# Nanobody substitutions against a Verrucomicrobiota protein

The target was a putative nucleic acid-binding protein from Verrucomicrobiota, possibly one domain of it: MINGLLVDSSFYIDRLRQGRDPLHDLAALSEDWEILTCGVIMVEVCRGFREAKARDRFHEAFSTMIILPTTPKLWQKVMELAWHMDRQGKPMQVTDLTIAASALAVNACLLTKDSDFSRVPGLQILTDLPQ

Starting nanobody, numbered sequentially along the chain: QVQLVESGGGSVQAGGSLRLSCAASGYDFDYGLIAWFRQAPGKGDERVAVIQTFFGAANYADSVKGRFTISQDNAKNTVYLQMNSLKPEDTALYYCASTETVINGKADYNWGQGTQVTVSS

The two are predicted to dock like this:
């Protein structure tokens, strides 16, 4: 029914670097999409603000989204994925593997500007907002 | 090499059920994605179900949600599509496809040849 969209840190950061407001861009998204986040994304985005007011605005926005949990079961899958990716010669940072595993666990699309995610088997990727 | 062979198609009356099988040799069931597509006469391809096989997580097109269920049996290297409450508009050539990654709705799929499903009134 509603498609899940996990929005990677790189999308937020890219929009902000362009002088655009990623929260407004996401709010314009059709009702067919459910915006998802997770702890790693929240931390990566919020830690990058110089001003507490901007940090708090994004923290509040994230708090209204569906926050995918990083459970012990997900960590087990992250360990398995990391081992697999290393054996394929395509190592990835643990934070990115956690984001990828979160999307895979619910078969959501990952909206990201980071092409490294294309290495992850089974991932459905969007490089810009869906129409 | 990945090879996909569909089976289980046939004719059924509206309201009936069918189960399609996709035998996937050479596919790594721990890592990747299998999708079922259909092509109705005079229409383009529609991806009706997809399973991310690392977690077994599935998604469905709105047209089949609640009626179709995709599942996997890793021991048999097979993905299934259970189709319930079939309607005449479900009549199509059904085929499975595998890929590692989908980017902006596009992928290098390995395609099966398909199995025909016909639903009569």
């Amino acid at each position: 029914m509603i498609n899940g969209l996990l929005v990677d840190s790189s999308f937020y950061i890219d929009r902000l670097r362009q002088g655009r407001d990623p929260l407004h861009d996401l709010a314009a998204l059709s009702e067919d999409w459910e915006i998802l986040t997770c702890g790693v994304i929240m931390v990566e985005v919020c830690r990058g603000f110089r001003e507490a007011k901007a940090r708090d605005r994004f923290h509040e926005a994230f708090s209204t989204m569906i926050i995918l949990p990083t459970t012990p079961k997900l960590w087990q899958k992250v360990m398995e994925l990391a081992w697999h990716m290393d054996r394929q010669g395509k190592p990835m940072q643990v934070t990115d593997l956690t984001i990828a595993a979160s999307a895979l666990a619910v078969n959501a699309c990952l909206l990201t500007k980071d092409s490294d995610f294309s290495r992850v088997p089974g991932l459905q990727i969007l490089t810009d907002l869906p129409q | 090499q990945v090879q996909l062979v569909e089976s289980g198609g046939g004719s059924v009356q509206a309201g009936g059920s069918l189960r399609l099988s996709c035998a996937a040799s050479g596919y790594d069931f721990d890592y990747g994605l299998i999708a079922w597509f259909r092509q109705a006469p005079g229409k383009g391809d529609e991806r009706v179900a997809v399973i991310q096989t690392f977690f077994g997580a599935a998604n469905y097109a709105d047209s089949v949600k609640g009626r179709f269920t995709i599942s996997q049996d890793n021991a048999k290297n097979t993905v299934y599509l259970q189709m319930n409450s079939l309607k005449p508009e479900d009549t199509a050539l059904y085929y499975c496809a595998s890929t590692e990654t989908v980017i902006n709705g596009k992928a290098d799929y390995n395609w099966g040849q398909g199995t025909q499903v016909t639903v009569s009134s």

All structures and binding outcomes described here were computed, not measured.

## The three CDR loops

Variant 1, p.Gln52Asn/p.Glu100Leu/p.Thr101Asn, ranked far lower than the starting design. In CDR2, Gln52 had rested against target Leu104 and Gly122, while in CDR3, Glu100 and Thr101 had hydrogen-bonded to the target backbone at Gly122, Ser118 and Val120. The variant could not be placed reliably, leaving the cause unresolved.

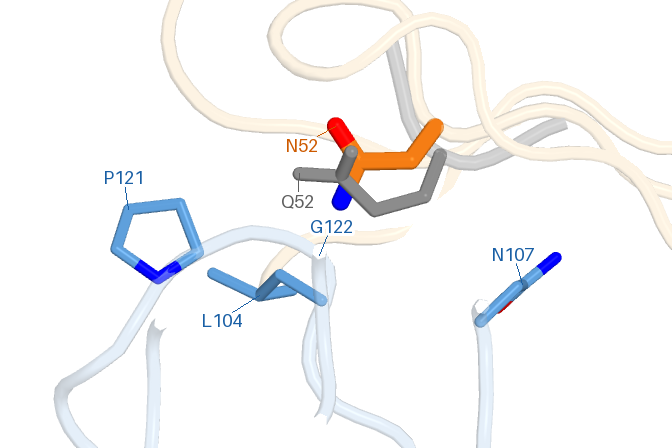
p.Gln52Asn overlaid on the earlier pose near target Leu104, Asn107, Pro121 and Gly122, with the old side chain gray, the new one orange and target residues blue. Throughout, dashed lines are the polar contacts of just the one model drawn; a bond that most other predictions lack is treated as absent in the text.

With p.Gly32Leu/p.Ala58Lys/p.Val102Ser, variant 2 had reduced predicted binding. Ser102 kept valine's backbone pairing with target Leu123 and Ile125 but lost its packing against Gln124. Neither Leu32 nor Lys58 engaged the target appreciably, and the nanobody's Leu33 left target Gly122. Lost packing may explain the decline, though no substitution was isolated.

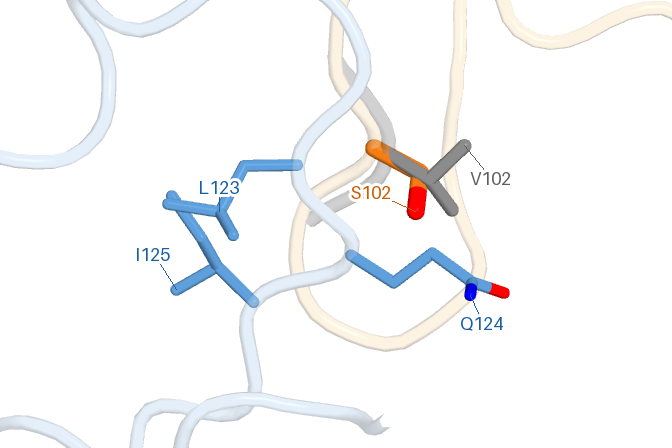
p.Val102Ser beside target Leu123, Gln124 and Ile125.

Variant 3 carried p.Asp28Leu/p.Tyr31His/p.Phe55Trp and scored far below the starting design, with no dependable binding mode. Asp28 had been peripheral, but CDR1's Tyr31 had covered target Leu81, His84 and Pro121, and CDR2's Phe55 had nestled among Leu74, Lys77, Ala101, Leu104 and Ala105. Histidine may have been too polar for the first patch, or tryptophan too bulky for the second.

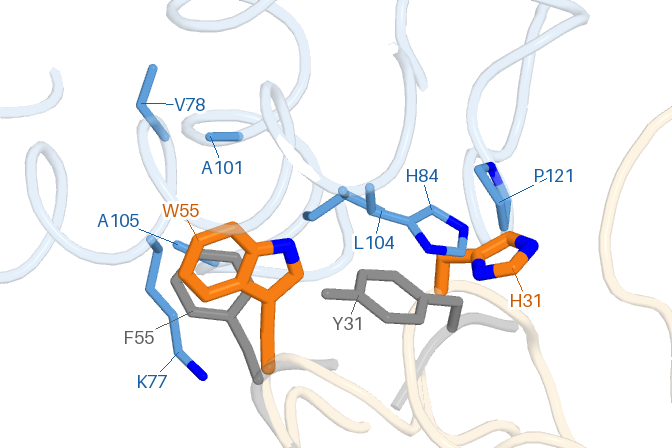
p.Phe55Trp and p.Tyr31His overlaid on the earlier pose near target Lys77, His84, Leu104 and Pro121.

## The helical face and the neighbouring loop

For variant 4, p.Tyr31Phe/p.Gln52Asn/p.Phe54Leu, predicted affinity was much higher, and it became the running best. Phe31 retained tyrosine's contacts and added target Glu80. Leu54 gave up Glu80 but kept Leu81 and the backbone hydrogen bond to Lys77. The shorter amide of Asn52 formed new hydrogen bonds to target Asn107 and the Leu104 backbone. These bonds plausibly helped, although the credit belonged to the set.

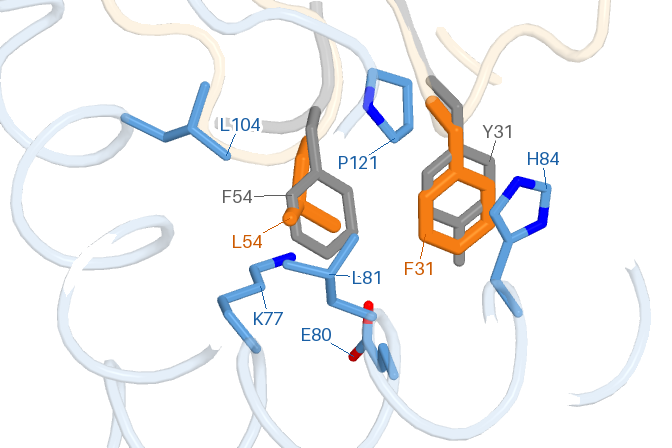
p.Tyr31Phe and p.Phe54Leu beside target Lys77, Glu80, Leu81, His84 and Pro121.

Variant 5 added only p.Asp30Lys, which improved predicted binding and was carried forward. Asp30 in CDR1 had made no lasting contact, whereas lysine formed a salt bridge with target Glu80. A long, positive side chain apparently suited this acidic spot on the helix.

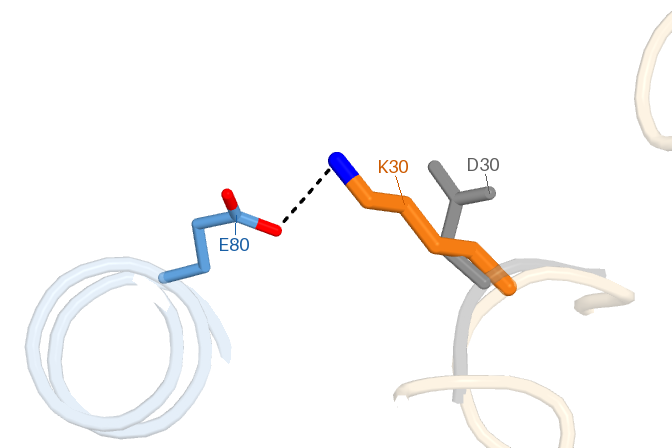
p.Asp30Lys and target Glu80.

Variant 6, p.Glu100Leu/p.Thr101Asn/p.Ala107Gly, scored above the running best and replaced it. Leu100 preserved the backbone bond to target Gly122 and added nonpolar contact with Pro121. Thr101 had by now only skimmed this loop, but Asn101 hydrogen-bonded to the Ser118 and Val120 backbone and lay against Leu123. The nanobody's Gly107 stayed clear of the target, while its Asn59 gained bonds to target Asn107 and Gln124. All three substitutions of variant 1 were now present, so their effect evidently depended on the surrounding sequence.

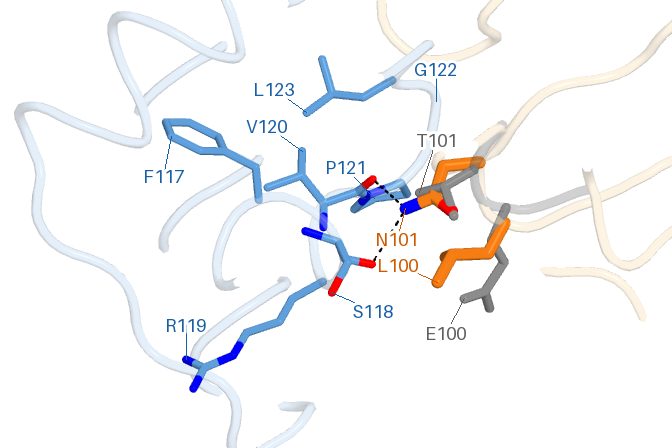
p.Thr101Asn and p.Glu100Leu along target residues Phe117 to Leu123.

Predicted binding was sharply reduced in variant 7, p.Lys30His/p.Phe55Ser/p.Asn101His, for which no trustworthy complex emerged. The substitutions removed the lysine paired with target Glu80, the ring seated between the target's helices and the amide holding its loop. Serine could hardly fill the space left by Phe55, but any of the three could have contributed.

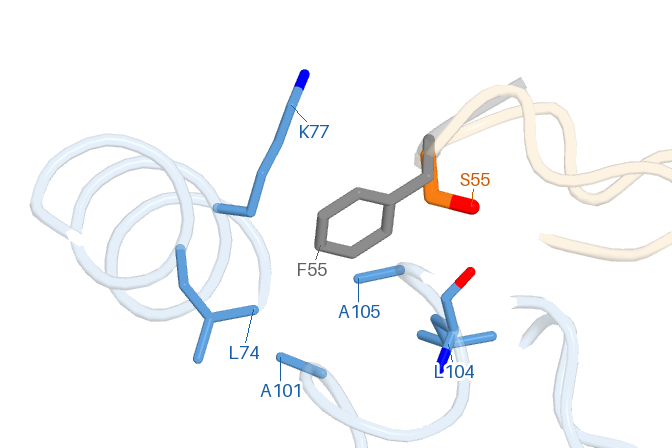
p.Phe55Ser overlaid on the earlier pose among target Leu74, Lys77, Ala101, Leu104 and Ala105.

## Around target Pro121, Asn107 and the edge strand

Variant 8 combined p.Gly32Arg/p.Asn59Arg/p.Leu100Pro and was expected to be a much weaker binder. Arg59 reached target Asn3 and kept a bond to the Asn107 backbone, but lost asparagine's bonds to the Asn107 side chain and Gln124. Pro100 still bonded to target Gly122 yet no longer covered Pro121, and Arg32 merely grazed Gly122. The nanobody's Asn52 also released Asn107, suggesting a wider disturbance.

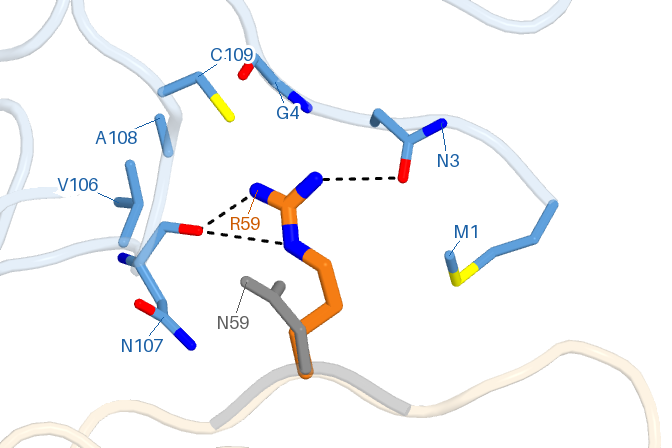
p.Asn59Arg near target Asn3, Val106 and Asn107.

Variant 9, p.Phe31Thr alone, ranked lower than the running best. The ring had spanned target Leu81, His84 and Pro121, whereas the small threonine only brushed Pro121. The Lys30 salt bridge and Leu54's packing disappeared too, so Phe31 probably helped seat its neighbours against the helix.

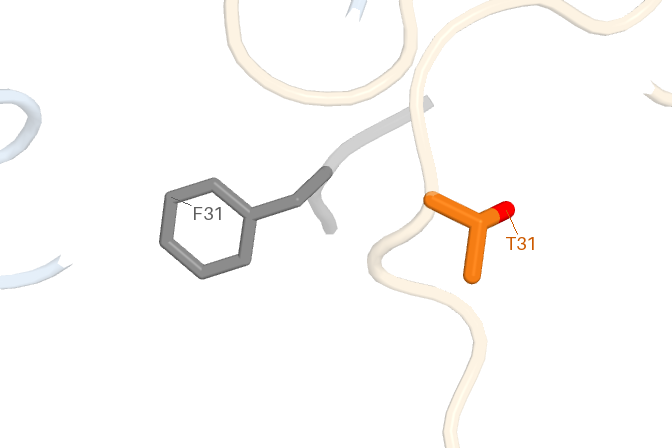
p.Phe31Thr, with the earlier nanobody overlaid on the new pose.

In variant 10, p.Gly32Thr/p.Asn59Ile/p.Asn104Val, predicted affinity was far lower. Ile59 still touched target Asn107 but could not reproduce the amide's hydrogen bonds. In CDR3, Val104 kept the backbone pairing with target Ile125 but exchanged asparagine's bonds to Thr127 for packing against Ile125 and Leu126. Thr32 remained marginal. Nonpolar contact seemed a poor replacement for these polar interactions.

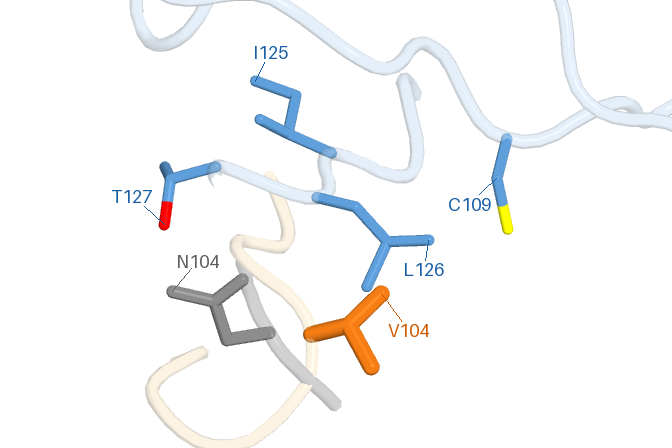
p.Asn104Val beside target Ile125, Leu126 and Thr127.

Variant 11, p.Gly32Thr/p.Ile51Gly/p.Asn59Ser, left predicted binding essentially unchanged and was not adopted. Positions 32 and 51 stayed at the fringe, and Ser59 retained a hydrogen bond to target Asn107. Several bonds to Asn107 and Gln124 vanished, while the nanobody's Val50 gained contact with Gln124; the contacts did not fully explain this tolerance. The result made Thr32 a less likely cause of variant 10's decline.

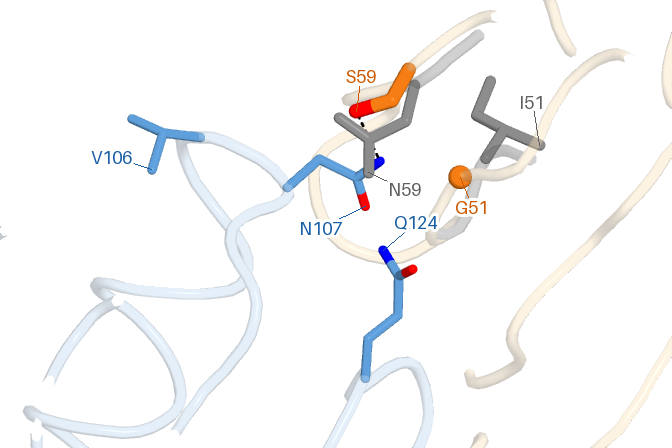
p.Asn59Ser and p.Ile51Gly near target Val106, Asn107 and Gln124.

## CDR2 and the target helices

Variant 12 introduced p.Phe31Arg/p.Val50Leu/p.Asn52Thr and ranked far lower, with its position on the target uncertain. Val50 had contributed little directly. Arginine, however, put a charge where Phe31 had covered a largely nonpolar patch, and threonine may have been too short to reproduce Asn52's bonds to target Leu104 and Asn107.

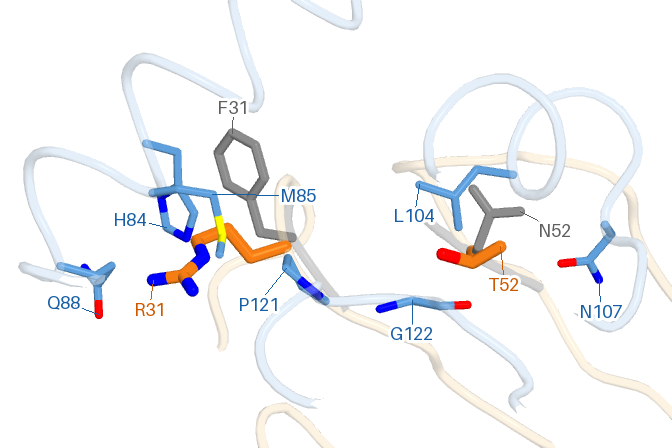
p.Asn52Thr and p.Phe31Arg overlaid on the earlier pose near target His84, Leu104, Asn107 and Pro121.

With p.Asp28Asn/p.Leu54Trp/p.Ala58Glu, variant 13 scored far below the running best. Asn28 made no persistent contact, and Glu58 gained a backbone bond to target Asn107. Trp54 hydrogen-bonded to target Glu80 but lost leucine's hold on Lys77, while the Lys30 salt bridge and Phe31's contact with Leu81 disappeared. The large indole may have crowded this shared surface.

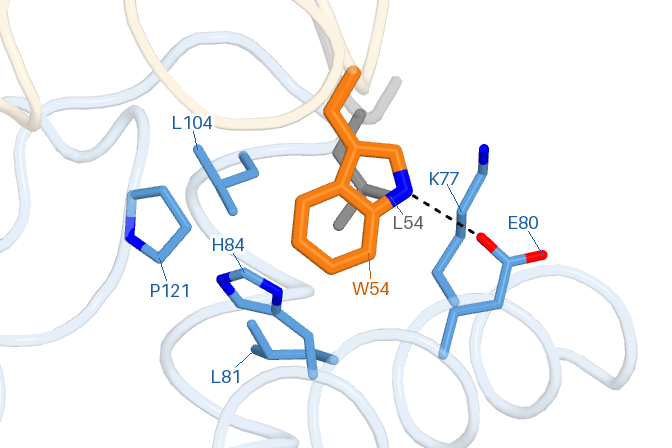
p.Leu54Trp beside target Lys77, Glu80, Leu81 and His84.

Variant 14, the single substitution p.Ile51Pro, was expected to be a far weaker binder and yielded no convincing complex. Ile51 had scarcely met target Asn107, and glycine had been tolerated here in variant 11. Proline, which restricts the backbone and lacks an amide hydrogen, more likely distorted the strand supporting CDR2.

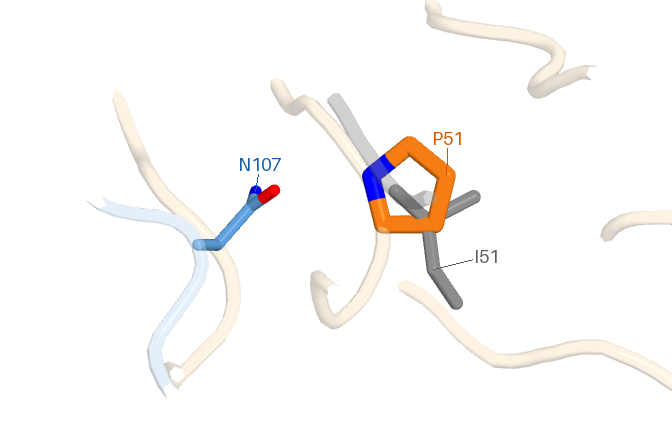
p.Ile51Pro overlaid on the earlier pose near target Asn107.

For variant 15, p.Leu54Phe/p.Val102Ile/p.Gly107Ala, predicted affinity was about the same, so the running best stood. Phe54 kept leucine's contacts and added target Glu80, although Phe31 lost Leu81 and framework Arg47 lost its bond to Gln124. Ile102 reproduced valine's interactions, and the nanobody's Ala107 remained away from the target. These reversions at 54 and 107 suggested that neither position had been decisive in the earlier gains.

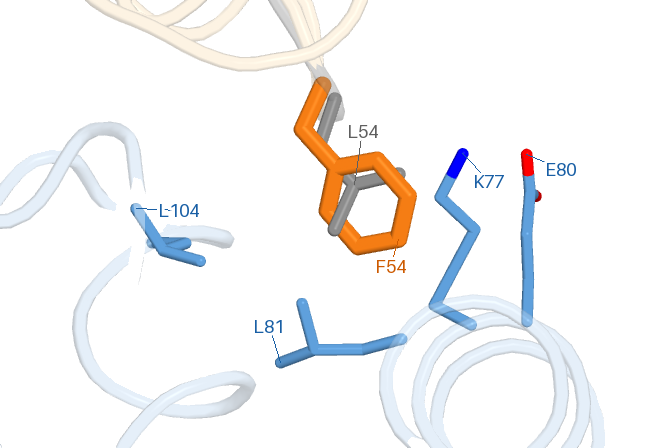
p.Leu54Phe beside target Lys77, Glu80, Leu81 and Leu104.

## What the target wants

The best design overall was variant 6, carrying p.Asp30Lys/p.Tyr31Phe/p.Gln52Asn/p.Phe54Leu/p.Glu100Leu/p.Thr101Asn/p.Ala107Gly. It ranked far higher than the start, with a confidently modelled interface.

Final sequence: QVQLVESGGGSVQAGGSLRLSCAASGYDFKFGLIAWFRQAPGKGDERVAVINTLFGAANYADSVKGRFTISQDNAKNTVYLQMNSLKPEDTALYYCASTLNVINGKGDYNWGQGTQVTVSS

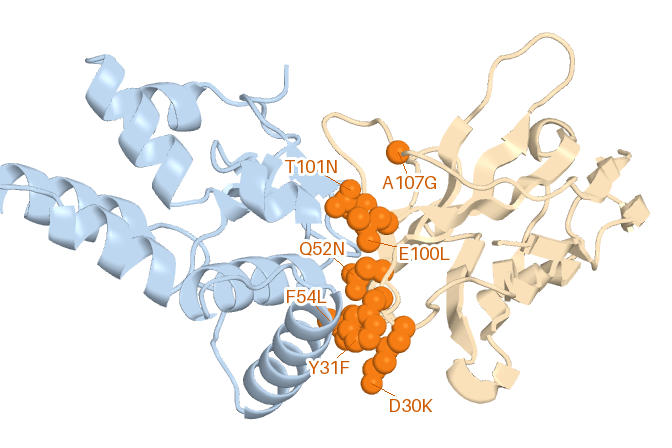
The final complex, with the target pale blue, the nanobody pale orange and side chains differing from the start as orange spheres.

On the helical face, the predictions favored nanobody Lys30 opposite target Glu80 and Phe31 over Leu81, His84 and Pro121, each supported by a single-substitution comparison. They also favored leucine or phenylalanine at 54 and retention of Phe55 between the helices, although Phe55 was never changed alone.

Around target Asn107, the preferred side chains were compact and polar: asparagine at nanobody position 52, and asparagine or serine at 59. In CDR3, the predictions favored Leu100 against target Pro121, Asn101 bonding to the adjacent loop, valine or isoleucine at 102 with its backbone paired to the target strand, and Asn104 reaching Thr127.

The clearest things to avoid were proline at 51 and shrinking Phe31 to threonine. On the weaker evidence of combined substitutions, the predictions also disfavored tryptophan at 54 or 55, serine at 55 or 102, and nonpolar replacements for the asparagines at 59 and 104.